A glutamate set among three histidines, the signature of a metzincin zinc protease, marks the site on our target, archaemetzincin from Candidatus Thorarchaeota. The structures and outcomes that follow are a model's predictions, and none has been verified by measurement.

The target sequence is: MCIFCFEGTPRELVDRLVDTNQDWFKRHFTEVLIHSEDLAVPEWSFVANRQQYKARFFLQALEDHAYLSNHALGVVDLDLFVPDLNFIFGSAQFGGNAIVALPRLRQSFYGLPNDDTIFFQRTVKEVFHELGHVMGLRHCTNYCVMQFSNSLADTDHKPDTYCKDCIRRLE

The starting design, an 82-residue minibinder, is: QIYVSHARRRVSDDELELDQLMRKLAQGDPEAVEALREKIRELRAKQKSPKLISLYDKMEEAVNNGDAAAVFYYFDLILEEQ

Predicted starting complex, target first:
């Protein structure tokens, strides 16, 4: 699989994500590569009356650039939405590609002091959740990263691991 | 192609406006405080549930205290209650 940073994404976060979780990526995807060049932000995705970006165009940009890869993850440091929702943490296609949106995973988004530890932990959980969908996993009710999160509190309370039932479904 | 979104459920236009104002509050925009108070009071006035009324009261108190994190927290609880 290949990881793409959209312009403005802190590359050191993505480098740390892969470095810290090499065994996880090797186990589930055989090989992980971080693309050396940033993808351009699709300017037409911005909706001024929302001050947010339409997720659809980021997913489309992944499809256009990742056609040689079975799966791609796009990391976006912009506040994303889909129709009828106020925002998303991420979006994934079963057997396809995924994106993760970073801004709402930060303490500073909510006017709190920065906390790089909680930001990294939330990012790991969100990436593993969306890549779980890419691998064909659905939402889970066990103590599992595949739990659906309505809020950051839900994300903070769930683990960064798949439960035994989800692992069995991957095998 | 079908995408699964990891996000909050469907929300109204009023709730979208609240989210925008809360983001401005967190960014330190002084005009967001009064706009948030007005919108919270408008939506509170439509509620019949004592629990929802209490959550909107707590949300307004958080706006008055300039506590953007608490404003987001109570909004999450309001969305879950509905």
């Amino acid at each position: 699989m290949c990881i793409f940073c959209f312009e403005g994404t802190p590359r050191e976060l993505v480098d740390r994500l892969v470095d810290t979780n090499q065994d996880w990526f090797k186990r589930h995807f055989t090989e992980v590569l971080i693309h050396s060049e940033d993808l351009a932000v699709p300017e037409w995705s911005f909706v001024a009356n929302r001050q947010q970006y339409k997720a659809r165009f980021f997913l489309q940009a992944l499809e256009d650039h990742a056609y040689l890869s079975n799966h791609a993850l796009g990391v976006v440091d912009l506040d994303l939405f889909v129709p009828d929702l106020n925002f998303i943490f991420g979006s994934a296609q079963f057997g396809g590609n995924a994106i993760v949106a970073l801004p709402r995973l930060r303490q500073s988004f909510y006017g709190l002091p920065n906390d790089d530890t909680i930001f990294f932990q939330r990012t790991v959980k969100e990436v593993f959740h969306e890549l779980g969908h890419v691998m064909g996993l659905r939402h889970c009710t066990n103590y599992c990263v595949m739990q659906f999160s309505n809020s950051l509190a839900d994300t903070d309370h769930k683990p960064d691991t798949y439960c035994k039932d989800c692992i069995r479904r991957l095998e | 192609q079908i995408y699964v979104s990891h996000a909050r459920r469907r929300v109204s236009d009023d709730e979208l406006e609240l989210d925008q104002l809360m983001r401005k509050l967190a960014q330190g925009d002084p005009e967001a405080v009064e706009a948030l108070r007005e919108k919270i009071r408008e939506l509170r006035a439509k509620q019949k549930s004592p629990k929802l009324i209490s959550l909107y009261d707590k949300m307004e108190e958080a706006v008055n205290n300039g506590d953007a994190a608490a404003v987001f927290y109570y909004f999450d609880l309001i969305l879950e209650e509905q």

The binder's N-terminal loop runs beside the target strand holding A92 and near target H133, a neighbour of that glutamate, E130. Binder helices 1 and 4 face a patch that includes target R50, R104, F109 and Y110. Every mutation is in the binder, and each mutant is compared with the running best, initially the starting design.

Would you expect L16F to hold the target more firmly than the running best does?

Result: No, it is predicted to hold far less firmly. In helix 1, L16 rests against target R50 and N86, while phenylalanine touches only R50. Binder Q20 gains a hydrogen bond to the target's R50 backbone, but that does not compensate. The large, flat ring may fit this space poorly.

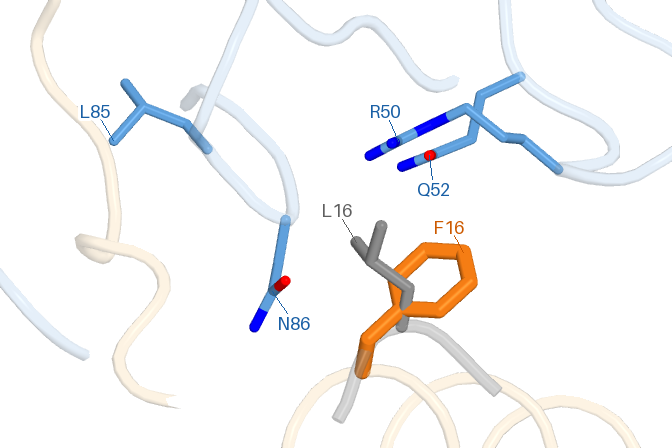
L16F beside target R50, Q52, L85 and N86, with the old side chain gray, the new one orange and target residues blue. Only one of the repeated predictions is pictured each time, with dashes for its possible hydrogen bonds; the text goes by what most predictions agree on, which may be fewer bonds.

Gain, loss or no change from Y3K?

Result: Essentially no change in predicted binding. In the binder's loop, Y3 only grazes target S91 and A92. K3 hydrogen-bonds to both through its backbone and lies against target F94 and H133. It also brings a positive charge near target R138, which may cancel the benefit.

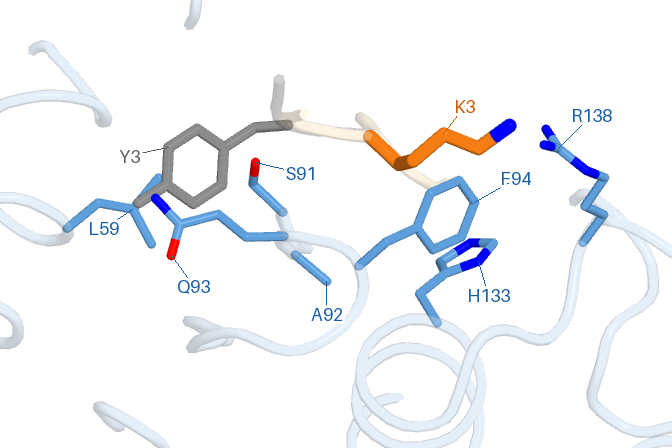
Y3K with target S91, A92, F94, H133 and R138.

Does S5N favour binding or disfavour it?

Result: Neither, the model suggests. The small loop serine skims target V82, L85, G90 and F148. The longer asparagine settles against V82 and L85 and hydrogen-bonds to target S91, so it is unclear from the contacts why nothing improves.

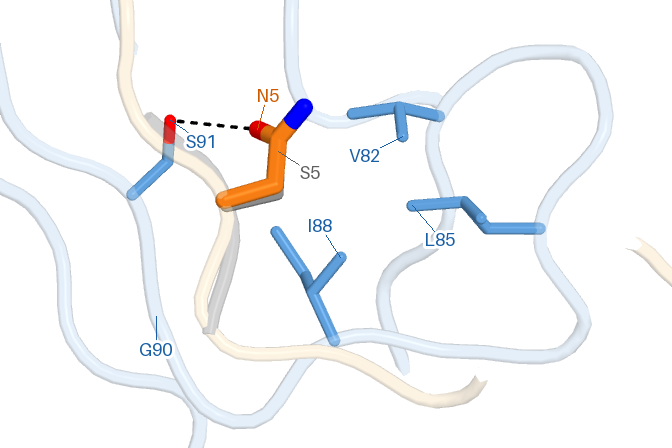
S5N with target V82, L85, G90 and S91.

Is the target bound more firmly after H6Q?

Result: No, about as firmly, by prediction. Loop residue H6 leans on target H129 and hydrogen-bonds to the backbone of target S149. Glutamine still touches both, but its hydrogen bonds go to target E126 and the F89 backbone. One polar arrangement seems to replace another of similar worth.

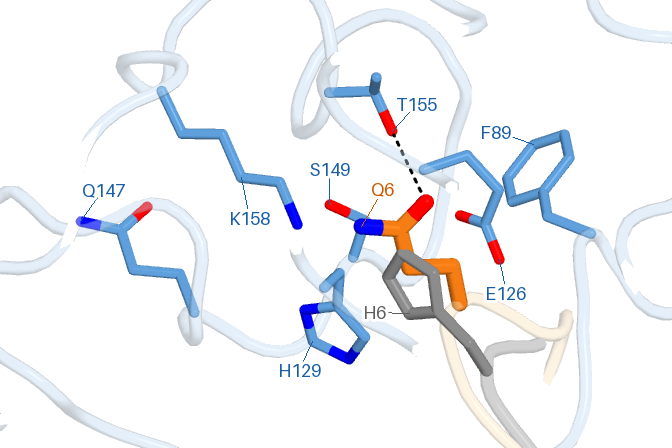
H6Q with target F89, E126, H129 and S149.

Gain, loss or no change from V11L/Q20S?

Result: A large predicted loss. In the running best, loop residue V11 nestles against target L85 and N86 and shares a backbone hydrogen bond with target D84. From helix 1, Q20 hydrogen-bonds to the target's N49 backbone. The model cannot place the mutant reliably. Leucine may crowd the loop, or serine may be too short to reach, and the two effects cannot be separated.

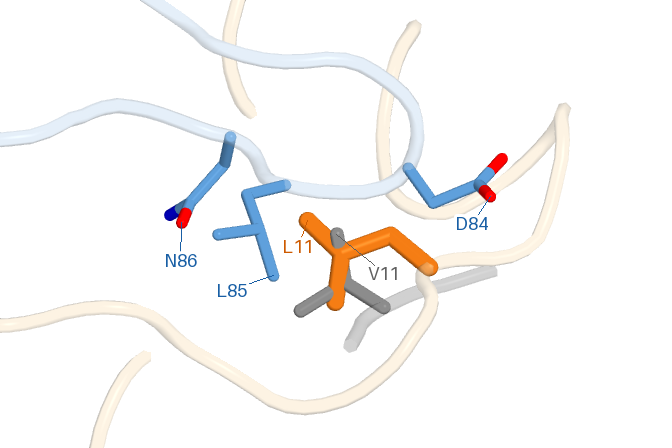
V11L with target D84, L85 and N86.

Does R23E/F75L favour binding or disfavour it?

Result: It strongly disfavours predicted binding, leaving no dependable pose. R23, in helix 1, forms a salt bridge with target D79, hydrogen-bonds to the backbone of target R50 and Q51, and lies against target Q52 and F109. Glutamate cannot donate those bonds and would repel D79. F75, in helix 4, only brushes target N86, so R23E is the likelier cause, though F75L could disturb the binder's fold.

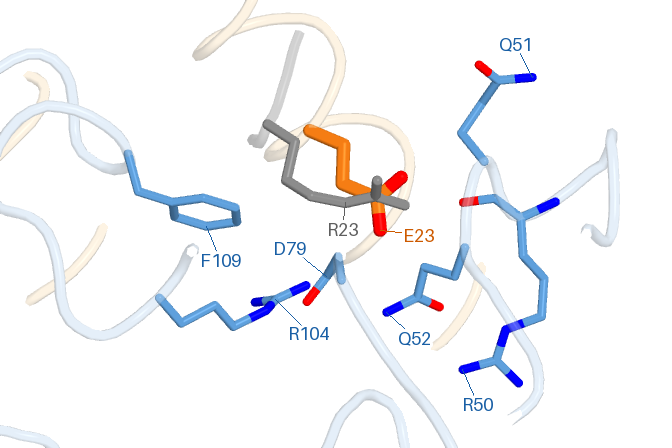
R23E overlaid on the earlier design's pose, with target R50, Q51, D79, R104 and F109.

What do you think: does D19K tighten the hold on the target?

Result: No, the predicted hold is far weaker, and the binder's position becomes uncertain. D19, in helix 1, sits near the like-charged target D79 but forms a salt bridge with target R104. Lysine would turn that attraction into repulsion, which suggests that R104 sets the preferred charge here.

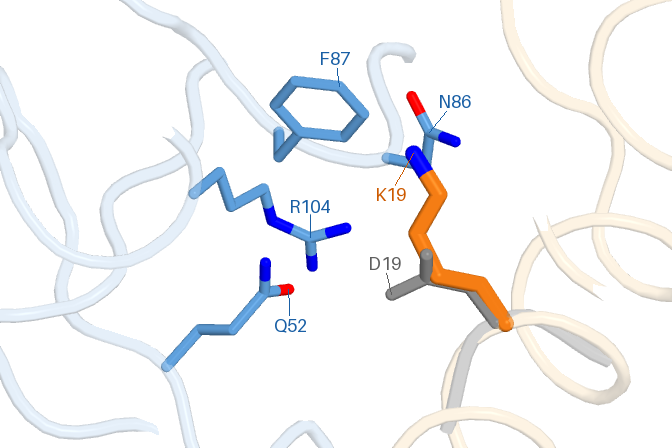
D19K overlaid on the earlier design's pose, with target Q52, N86, F87 and R104.

Is V4T/R23E a gain, a loss or no change?

Result: A large loss in the prediction, with no trustworthy arrangement of the complex. Loop residue V4 touches target H133 and makes a backbone hydrogen bond with target A92. Threonine has a similar shape but is more polar. Suspicion again falls on the charge reversal facing target D79, though V4T may contribute.

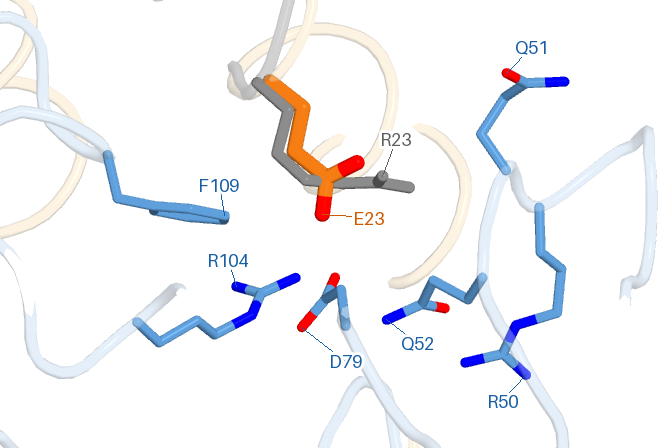
R23E overlaid on the earlier design's pose, with target R50, Q51, Q52, D79 and F109.

Is binding favoured or disfavoured by R23M/F72Y?

Result: Heavily disfavoured, the model predicts, and it finds no convincing pose. Methionine keeps much of arginine's length but has no charge to pair with target D79. In helix 4, F72 packs against target F109 and Y110, where tyrosine's added hydroxyl might be hard to accommodate. Either mutation could be responsible.

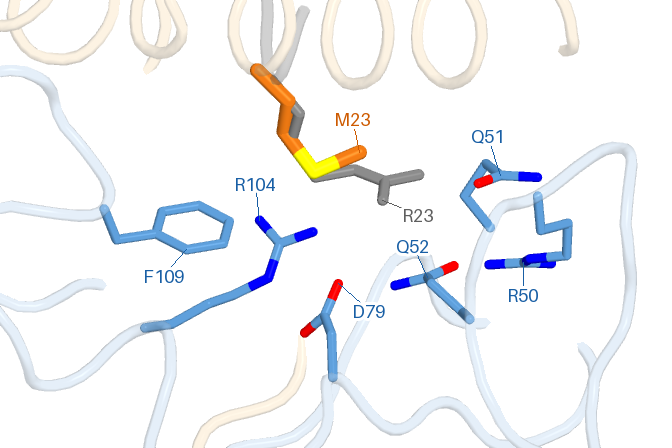
R23M with target R50, Q51, D79, R104 and F109.

Does R23H/A26R leave the target bound more firmly than the running best does?

Result: No, far less firmly in the model, which cannot settle on a placement. Histidine is shorter than arginine and mostly neutral, so it probably cannot replace the bridge to target D79. One helical turn along, A26 sits against target Y110, where a long arginine may lack room.

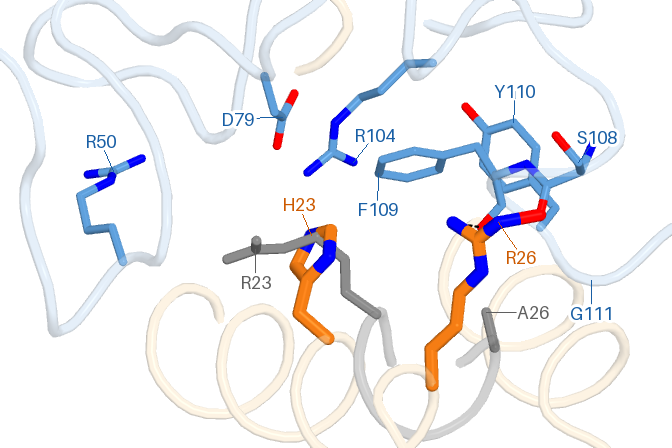
R23H/A26R with target R50, D79, R104, F109 and Y110.

Gain, loss or no change from F72H?

Result: A large computed loss. Phenylalanine meets both target F109 and Y110, whereas histidine keeps only Y110. Binder D19 and E80 are no longer close to like charges on the target, yet this does not rescue the mutant. The smaller, more polar ring seems a poor partner for this aromatic patch.

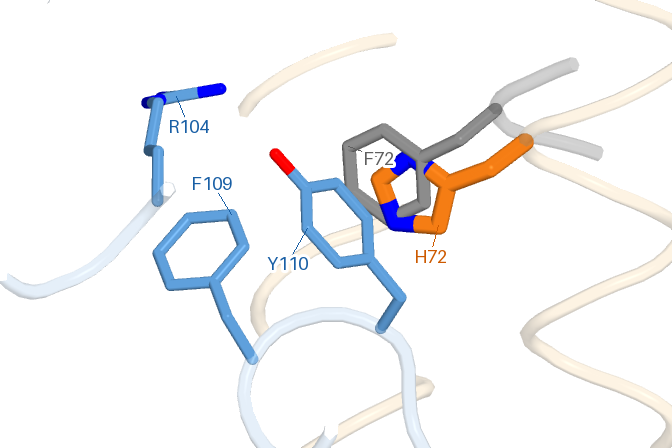
F72H with target R104, F109 and Y110.

Does E80Q favour binding or disfavour it?

Result: It favours predicted binding and becomes the running best. In helix 4, E80 holds a negative charge near target D154. Glutamine is similar in size but neutral, and only lightly touches target N150 and S151, so relief of repulsion is a plausible explanation. The binder's loop also gains contacts: S5 makes a backbone hydrogen bond with target F89, H6 hydrogen-bonds to target N86, and R8 meets target F148.

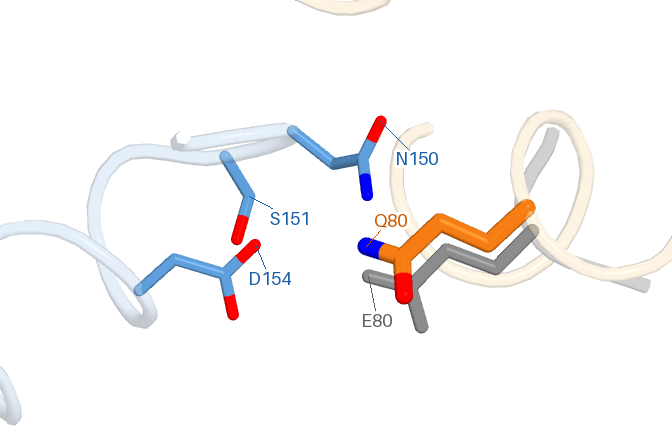
E80Q with target N150, S151 and D154.

With E80Q carried forward, does A7T bind the target more firmly?

Result: No, it is predicted to bind about as firmly. Loop residue A7 now makes only glancing contact with target L85, F148, S149 and N150. The larger threonine rests on L85, while binder R23 loses touch with target Q52, perhaps an even trade. Alanine stays.

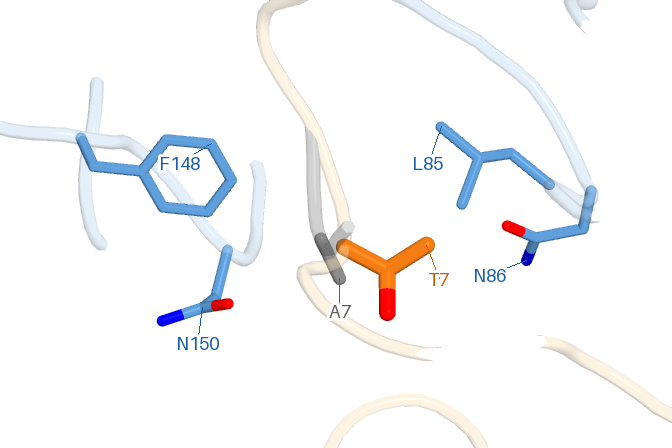
A7T with target L85, N86, F148 and N150.

Does D19W/R23S bring a gain, a loss or no change?

Result: A large predicted loss, without a reliable pose. These mutations remove the charges behind both helix 1 salt bridges, to target R104 and D79. Bulky tryptophan and short serine are unlikely to replace them, though the share of each is unknown.

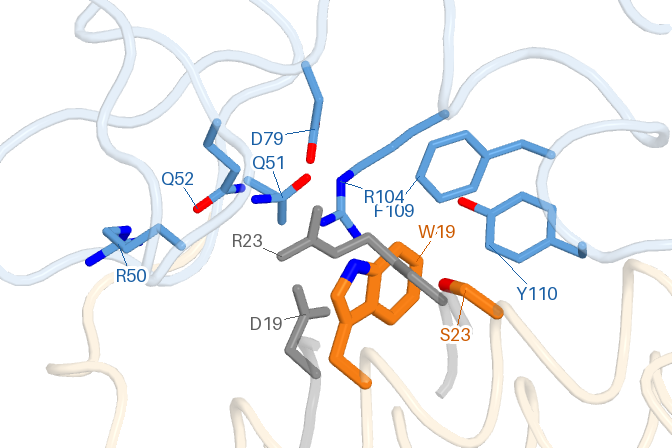
D19W/R23S with target R50, Q51, D79, R104 and F109.

Does R23L/A69L favour binding or disfavour it?

Result: It greatly disfavours binding in the model, and the complex is left ill defined. Leucine at 23 offers neither charge nor side-chain hydrogen bonds. A69, in helix 4, touches target L112 and comes close enough for a backbone hydrogen bond with target Y110. A larger residue could push the backbones apart, but this pair does not isolate that effect.

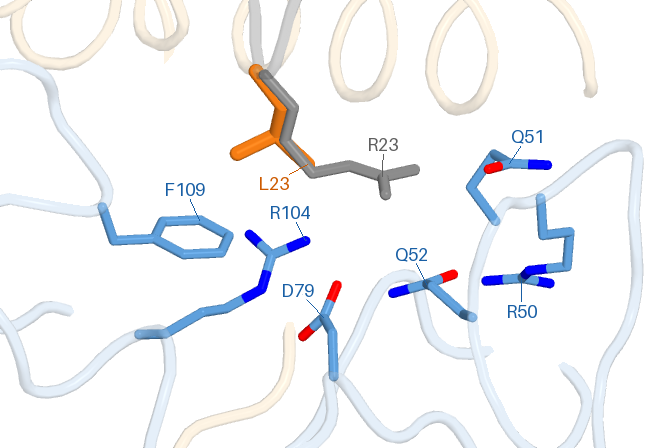
R23L with target R50, Q51, Q52, D79 and F109.

Would you expect a firmer hold from R10K/L16I?

Result: Yes, the predicted hold is firmer, and this becomes the running best. In the loop, lysine preserves R10's salt bridge with target D84. I16 keeps target R50 and loses N86, just as F16 does, so that lost contact alone is unlikely to explain the phenylalanine result. Binder Q1 and Y3 also give up backbone hydrogen bonds to the target. The contacts do not account for the gain, and neither mutation can be credited alone.

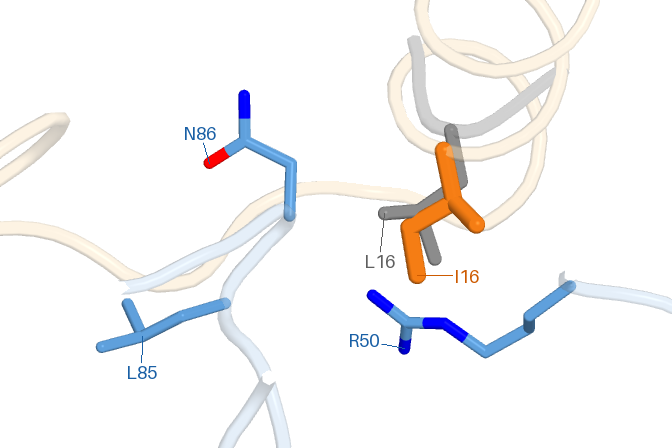
L16I with target R50, L85 and N86.

The overall best carries R10K/L16I/E80Q. Its predicted binding is far better than the starting design's, and its interface is modelled with confidence.

Its sequence is: QIYVSHARRKVSDDEIELDQLMRKLAQGDPEAVEALREKIRELRAKQKSPKLISLYDKMEEAVNNGDAAAVFYYFDLILQEQ

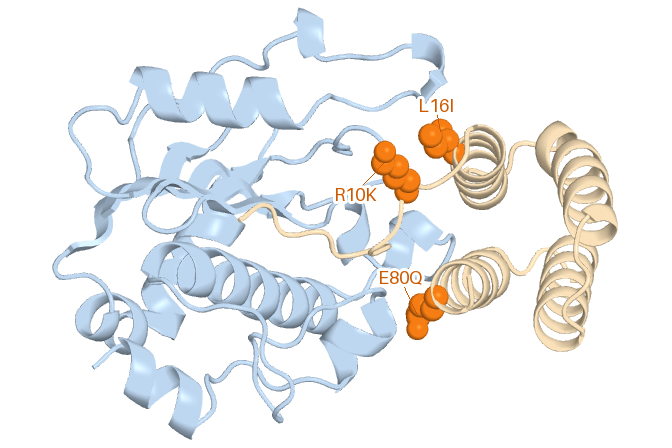
The whole final complex, with the target pale blue, the binder pale orange and side chains that differ from the start as orange spheres.

For this target, the predictions favour matched charges on binder helix 1: an acid at 19 for target R104, and arginine at 23 for target D79 and the nearby backbone. Every mutant lacking R23 fares far worse, although each carries a second mutation. The predictions also favour phenylalanine at 72 against target F109 and Y110, an aliphatic side chain at 16 against target R50, and neutral glutamine at 80 near target D154. The best design keeps a positive charge at 10 for target D84, along with V11, Q20 and the small A26 and A69, though these are tested only in pairs. Loop positions 3, 5, 6 and 7 tolerate the substitutions tried, but new contacts there bring no predicted gain. The choices to avoid, by these predictions, are lysine at 19, phenylalanine at 16, histidine at 72 and an acid at 80.